# Reading a nanobody interface, edit by edit

The starting design is a 118-residue nanobody that sits against a helical surface of its target, a bacterial stress-response A/B barrel domain-containing protein.

Target: MIRHCVFIRFKPTISPAYKAELFNEIDSLKDRLPGMAAVHIGTNVSPEEGMDKGFGDGFIVDFEDSFSRDAYLADPEHRETGARLVAAAEGGIAGILVYDLETDD

Starting design: EVQLVESGGGVVQPGGSLRLSCAASGFLSRFNQAYWYRQAAGIERELIATIDSRGDAGYVDSVKGRFTISRDNSENTMYLQMNSLRAEDTGLYYCARIDFLIFFAIYWGQGTLVTVSS

Backbone model:
């Protein structure tokens, strides 16, 4: 399984409603893309203040394998939403942290 | 400018093999994912194989065990080794790369034709 982790430092002008819209678009892809097993959306709830480096919002996608993750990355709807996420992030790509974990499950 | 050029297509009998190549001019380090697609007549393009810069590969079920994707970073070239070819493998084969830094733009080659017939 691949856990595709995306954490975002949004511009201060981005409304909570717009954040939810973008994340719901990512979530909706699981209804269409094979091997996209789960989407976990949230904000940082860690008590370790100051350790998130401003990356306070994000999502995690569980993929069955690397092919499923790569198909998601290439999907036209994902690419459109991804471009809007970059535009909403503070400093563009600098405000997006992507980290993929390979796990036994 | 980034250009992708496929080669190696041709006519082959069922059970045969072909090796496709995709050469990239102006290869950039941010193009760390590469793709093979195929398109049969009257059907939309299908993603069949992927490879990252570390050589980790993935395949659609219909080609697993028969096709192998690989890349040569020193020549900016990726390959698709196709073995045990079947009539349903006939189609145009495209390579592609995505630039995640430029609005997730996708770059396509012109396609190379593979015909599997007896």
């Amino acid at each position: 399984m691949i856990r595709h982790c995306v954490f975002i430092r949004f511009k201060p002008t981005i409304s909570p409603a717009y954040k939810a819209e973008l994340f719901n678009e990512i979530d909706s892809l699981k209804d269409r893309l094979p091997g996209m097993a789960a989407v976990h959306i949230g904000t940082n709830v860690s008590p370790e203040e100051g350790m998130d480096k401003g990356f306070g919002d994000g999502f995690i996608v569980d993929f069955e394998d690397s092919f499923s993750r790569d198909a998601y990355l290439a999907d036209p709807e994902h690419r459109e939403t991804g471009a809007r996420l970059v535009a909403a992030a503070e400093g563009g790509i600098a405000g997006i942290l992507v980290y993929d974990l390979e796990t036994d499950d | 400018e980034v250009q992708l050029v496929e080669s190696g297509g041709g006519v082959v009998q069922p059970g045969g093999s072909l090796r496709l190549s995709c050469a990239a001019s102006g290869f950039l380090s941010r193009f760390n994912q590469a793709y093979w697609y195929r398109q049969a007549a009257g059907i939309e393009r299908e993603l069949i194989a992927t490879i990252d810069s570390r050589g980790d590969a993935g395949y659609v079920d219909s080609v697993k065990g028969r096709f192998t994707i690989s890349r040569d970073n020193s020549e900016n070239t990726m390959y698709l080794q196709m073995n045990s070819l079947r009539a349903e493998d006939t189609g145009l084969y495209y390579c592609a790369r995505i630039d995640f830094l430029i609005f997730f733009a996708i770059y396509w080659g012109q396609g190379t034709l593979v015909t599997v017939s007896s």

Numbering is sequential along each chain and follows no antibody scheme. The binder's Y35, L47, T50 and V60 cover target F67, D70, A71 and A74, while its CDR3 loop reaches target L73, A74, H78, R79, G82, A83 and I93. All structures and binding outcomes here are computed predictions, with no experimental measurements behind them.

## 1. T50Y

Does T50Y weaken the interaction between binder and target?

Prediction: Yes, it weakens it greatly. In CDR2, T50 rests against target F67 and D70 and hydrogen-bonds to D70. The mutant cannot be placed reliably, perhaps because tyrosine is too large for this spot.

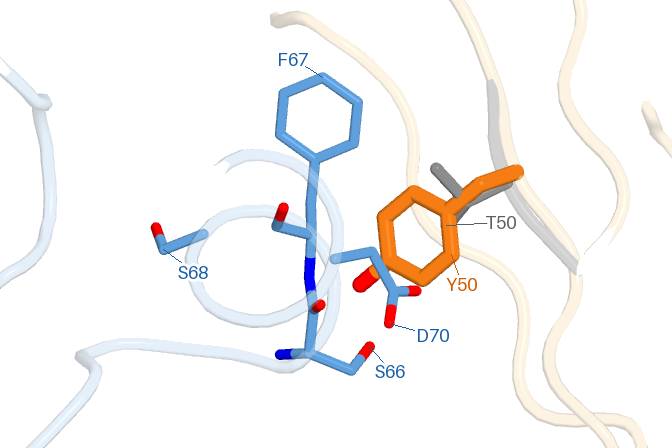
T50Y laid onto the earlier pose near target S66, F67, S68 and D70, with the old side chain gray, the new one orange and target residues blue. Each close-up shows one of several predicted models, with close polar atoms joined by dashes; only those that persist from model to model count as bonds in the text.

## 2. L101Y

Imagine the starting design with only L101Y changed. How would its affinity compare?

Prediction: It is roughly unchanged. Leucine and tyrosine both lie against target I93 from this CDR3 position, so the ring appears to add little. L101 stays.

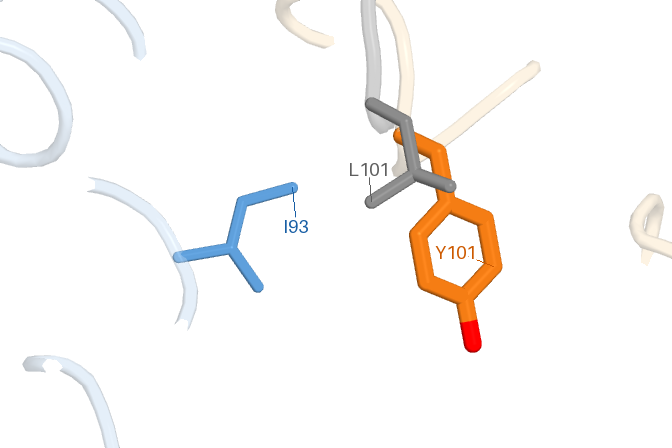
L101Y beside target I93.

## 3. T50K+F103I

How does binding shift, if at all, with T50K+F103I?

Prediction: It shifts sharply downward, and no dependable binding mode emerges. Lysine could complement the charge of target D70, but may be too long to fit where threonine does. F103I also alters a CDR3 contact with target A83, so neither edit can be blamed alone.

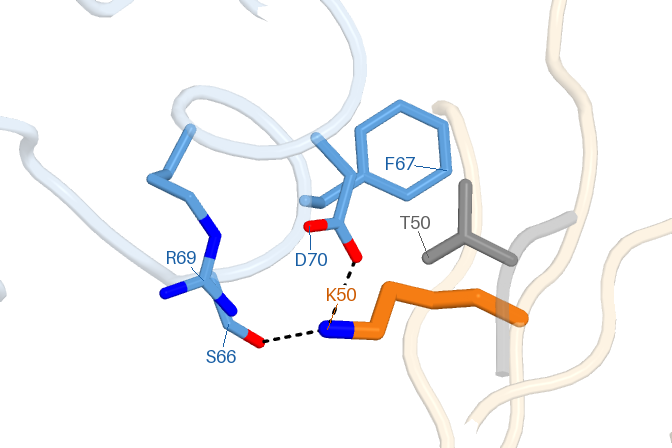
T50K near target S66, F67, R69 and D70.

## 4. Y59M+F104D

Does Y59M+F104D strengthen binding?

Prediction: No, binding gets weaker. Position 59 in CDR2 only grazes target F67 with either residue. In CDR3, F104 lies across target H78, R79, G82 and A83. Aspartate keeps the backbone hydrogen bond to R79 and adds a salt bridge with it, but gives up the ring's packing, which is the likelier cause of the decline.

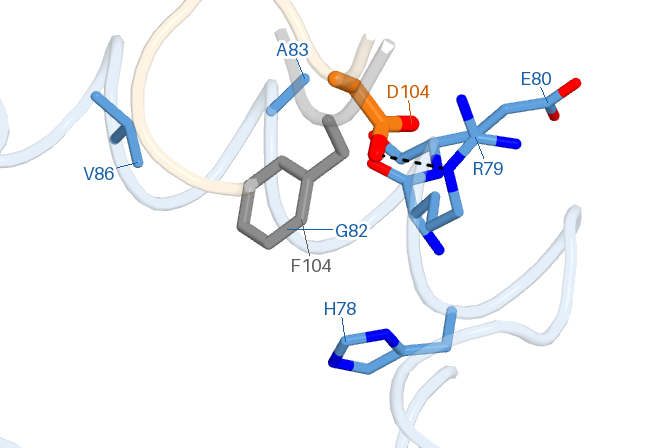
F104D among target H78, R79, G82 and A83.

## 5. G58N

How does G58N fare against the starting design?

Prediction: It probably outperforms it. Glycine at this CDR2 position hardly reaches target F67, whereas asparagine settles against S66 and F67 and hydrogen-bonds to D70. These gains seem to outweigh the loss of binder Y35's packing against D70. G58N is carried forward.

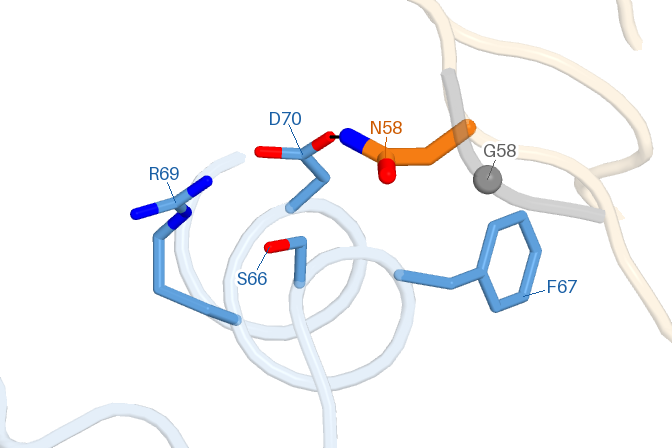
G58N beside target S66, F67, R69 and D70.

## 6. D52N

Does D52N weaken the interaction relative to the best design so far?

Prediction: No, it is essentially unaffected. Neither residue makes lasting contact with the target from this CDR2 position, which may explain why removing the charge matters little. D52 stays.

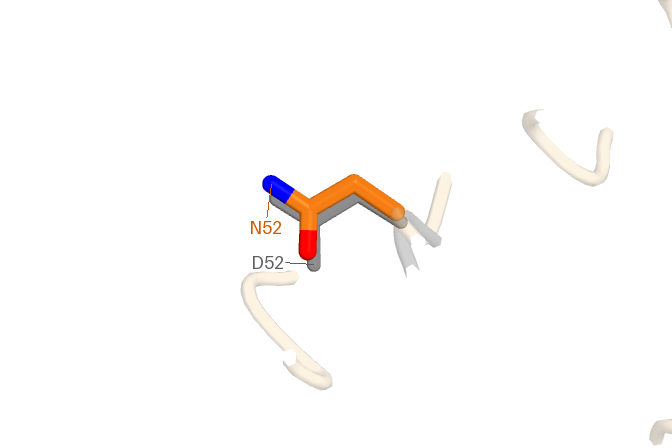
D52N, with no target residue close enough to draw.

## 7. Y35K+F104T

Suppose the best design so far carries Y35K+F104T. How would its affinity compare?

Prediction: It is much lower, and the mutant's placement is uncertain. Two rings disappear together: Y35 in CDR1, which touches target A74, and F104, which covers the patch around target R79 and G82. Charged lysine and small threonine are plausibly poor substitutes, though their effects cannot be separated.

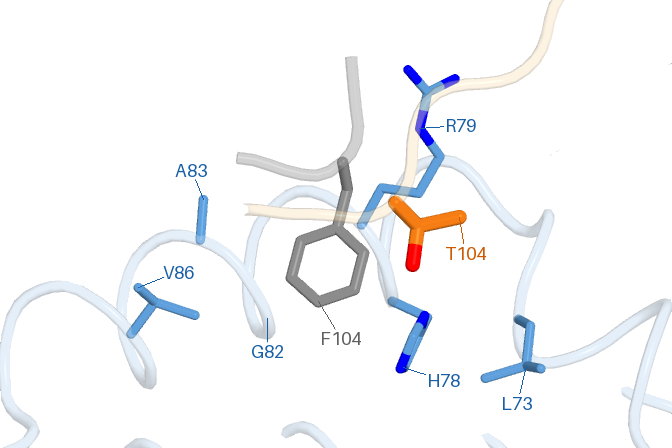
F104T near target H78, R79, G82 and A83.

## 8. Y35F+F100Y

Which way, if any, does binding move with Y35F+F100Y?

Prediction: It hardly moves. Both positions remain aromatic, with F35 still against target A74 and Y100, in CDR3, still against target L73. Binder I98 loses its contact with target R79 at no evident net cost. Neither edit is kept.

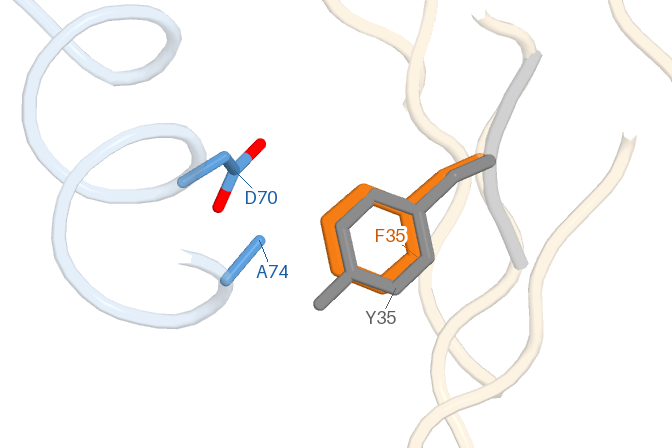
Y35F beside target D70 and A74.

## 9. N58V

Does N58V strengthen the binder's hold on the target?

Prediction: No, binding gets far weaker, with no trustworthy bound arrangement. Valine's side chain cannot reproduce asparagine's hydrogen bond to target D70, and its branch next to the backbone may fit poorly against target S66 and F67.

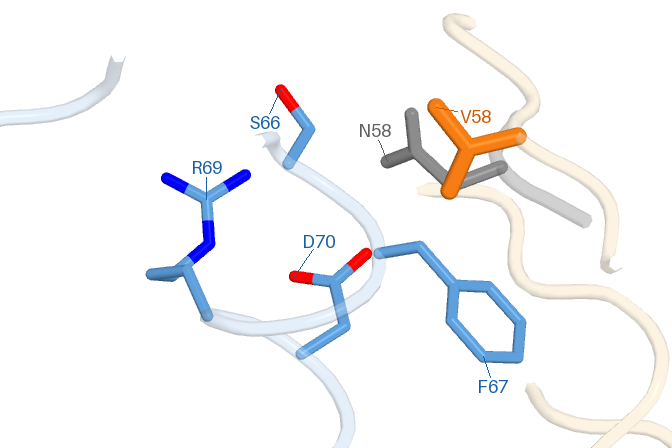
N58V near target S66, F67, R69 and D70.

## 10. F103L

How does F103L measure up to the best design so far?

Prediction: It probably matches it. F103 now leans on target V86, and leucine does the same, suggesting that this hydrophobic contact does not require a ring. F103 stays.

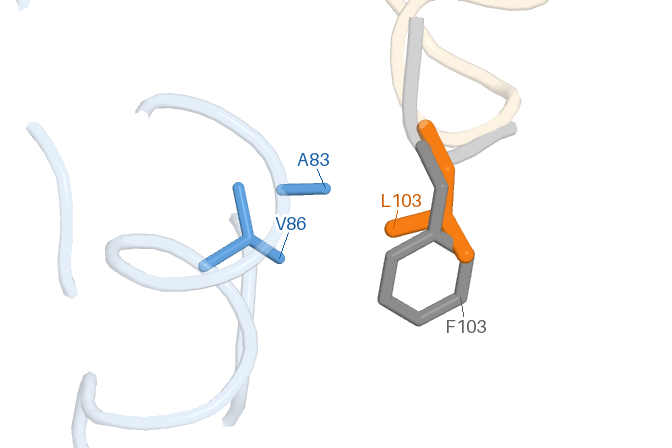
F103L beside target A83 and V86.

## 11. F100P+F103I

Does F100P+F103I weaken the interaction?

Prediction: Yes, severely, and the mutant finds no convincing position on the target. The two phenylalanines contact target L73 and V86, respectively. Proline may distort CDR3, and isoleucine may fit less well than leucine at 103, but neither edit is tested alone.

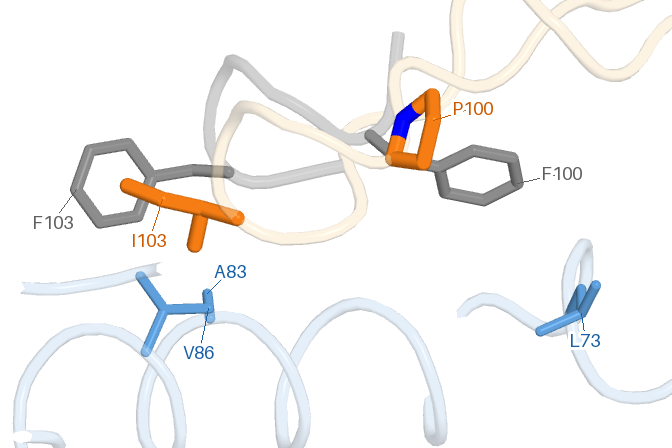
F100P+F103I near target L73, A83 and V86.

## 12. Q33N+N58T

Imagine a mutant differing from the best design so far only by Q33N+N58T. How would its affinity compare?

Prediction: It is much lower. Q33 in CDR1 hydrogen-bonds to target D70, while the shorter asparagine loses that bond and gains nothing in return. T58 retains the contacts with target S66, F67 and D70, although it is branched like valine. Either edit could contribute, and the contacts do not fully explain so large a drop.

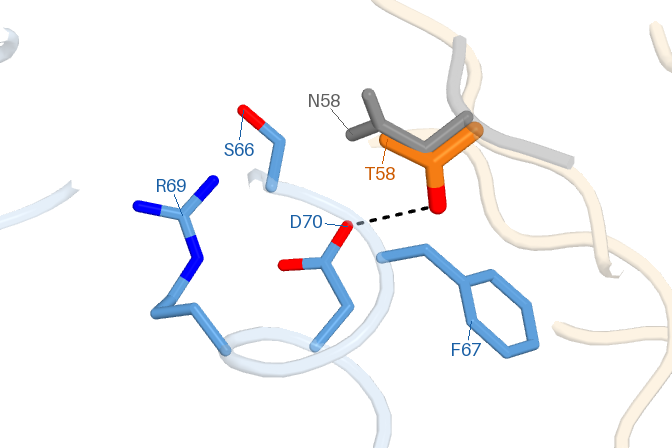
N58T beside target S66, F67, R69 and D70.

## 13. I102N

How does binding shift, if at all, with I102N?

Prediction: It shifts upward. Neither residue at this CDR3 position touches the target consistently, so contacts do not explain the gain. A polar side chain may simply suit the loop better. I102N is carried forward alongside G58N.

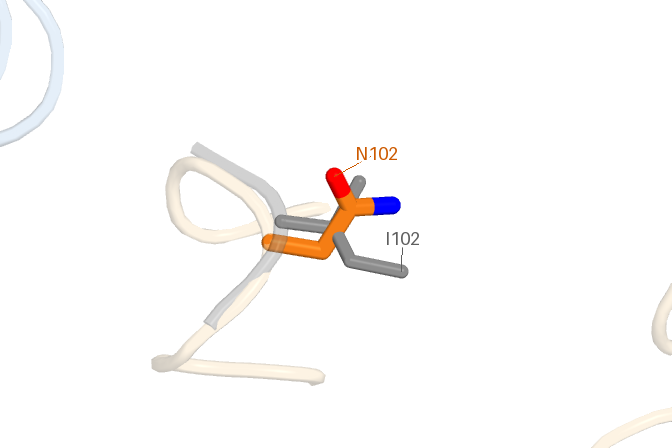
I102N, with no target residue close enough to draw.

## 14. R30S

Does R30S strengthen binding?

Prediction: No, binding stays about the same. This CDR1 position has no stable target contact before or after, so arginine's length and charge appear dispensable. The edit is not kept.

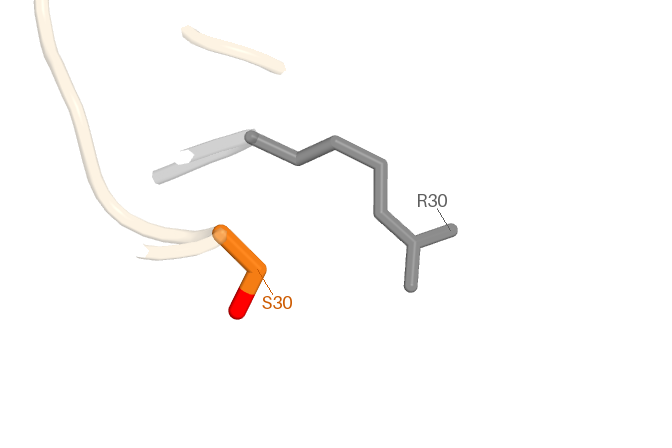
R30S, with no target residue close enough to draw.

## 15. F104L

How does F104L fare against the best design so far?

Prediction: It probably underperforms it. Leucine still meets target R79 and G82, but loses the H78 contact and the backbone hydrogen bond to R79. Binder F103 also slips off target A83. Hydrophobicity alone seems insufficient here, and the broad, flat ring may help seat the loop.

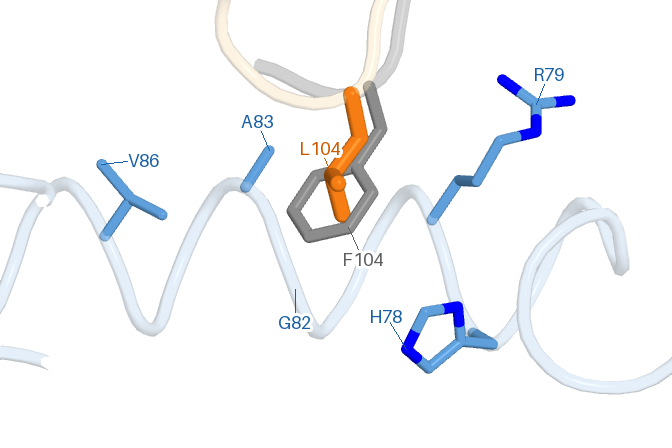
F104L among target H78, R79, G82 and A83.

## 16. Y35F

Does Y35F on its own weaken the interaction?

Prediction: No, it is essentially unaffected. Either ring rests on target A74, suggesting that the hydroxyl contributes little in this design. Y35 stays.

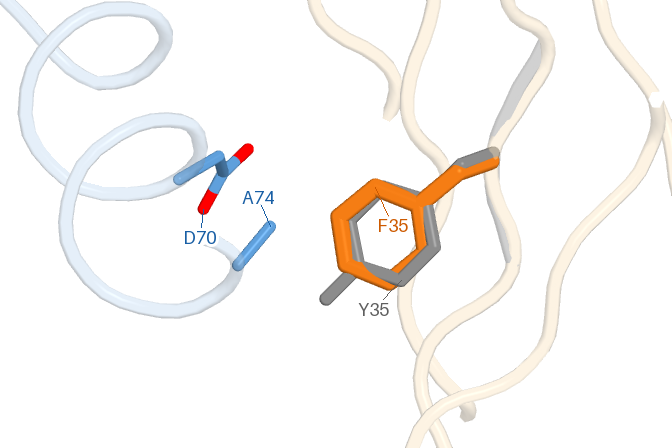
Y35F near target D70 and A74.

## 17. Q33L+I98L

Suppose Q33L+I98L is added to the best design so far. How would affinity compare?

Prediction: It is higher. Position 33 trades its hydrogen bond to target D70 for packing against L73. In CDR3, position 98 moves from target A74 to L73 while keeping R79. Binder F100 leaves L73, and binder Y35 gains packing against D70 and a hydrogen bond to its backbone. Clustering leucines around L73 plausibly helps, though neither edit earns the credit alone. Both are carried forward.

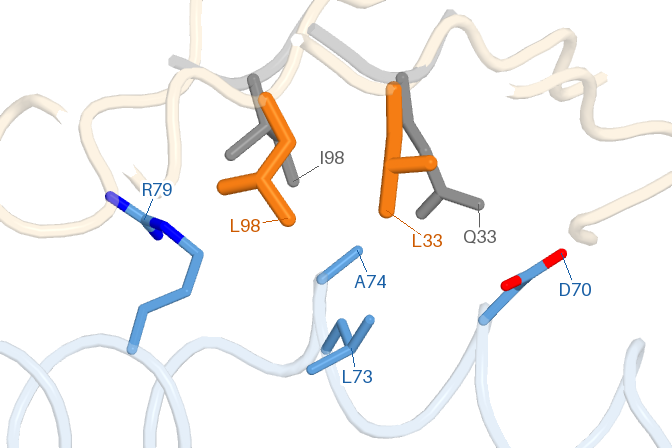
Q33L+I98L around target D70, L73, A74 and R79.

## 18. L33I+F104E

Which way, if any, does binding move with L33I+F104E?

Prediction: It moves sharply downward. I33 only brushes target D70 and L73. E104 keeps the backbone hydrogen bond to target R79 and touches A83, but loses the ring's packing against H78, R79 and G82. Binder L98 lets go of target R79, and binder F103 of A83 and A87. Renewed contacts from binder T50 to target F67 and binder F100 to target L73 apparently cannot compensate. Both edits may contribute, and neither is kept.

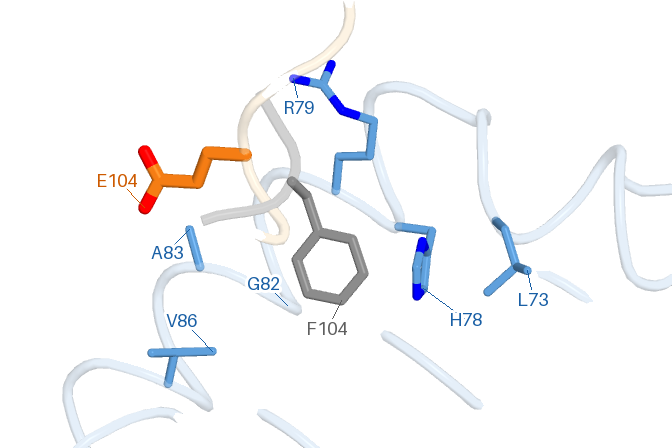
F104E among target H78, R79, G82 and A83.

## What this target wants

The best design overall carries Q33L+G58N+I98L+I102N. It is predicted to bind far better than the start, with a confidently modelled interface.

Final design: EVQLVESGGGVVQPGGSLRLSCAASGFLSRFNLAYWYRQAAGIERELIATIDSRGDANYVDSVKGRFTISRDNSENTMYLQMNSLRAEDTGLYYCARLDFLNFFAIYWGQGTLVTVSS

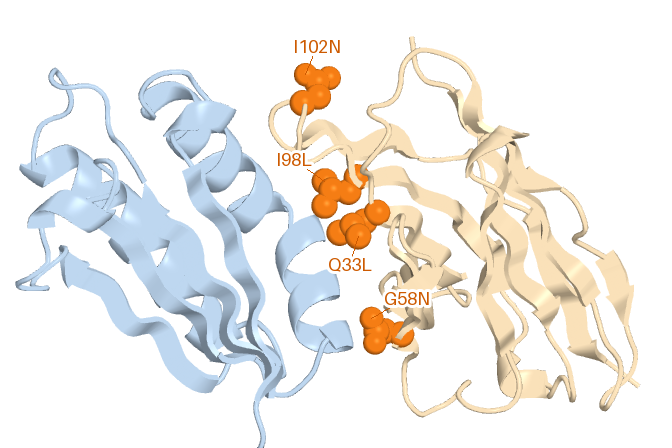
The final complex, with the target pale blue, the binder pale orange and side chains that differ from the start as orange spheres.

Around target S66, F67 and D70, the predictions favor compact polar side chains: binder T50 and N58 both hydrogen-bond to D70, while framework L47 and V60 cover F67. Around target L73 and A74, they favor the binder's L33 and L98 as a pair, with an aromatic ring at 35.

Along target H78 to A87, they favor phenylalanine at binder position 104, supported by phenylalanine or leucine at 103, with I106 resting on target R79. Away from direct contact, asparagine is preferred to isoleucine at 102.

The predictions argue against a large side chain at 50, valine at 58 and loss of the ring at 104, even in exchange for a salt bridge. Lysine at 35, threonine at 58, proline at 100, isoleucine at 103, and asparagine or isoleucine at 33 also warrant caution, though each appears only alongside another edit.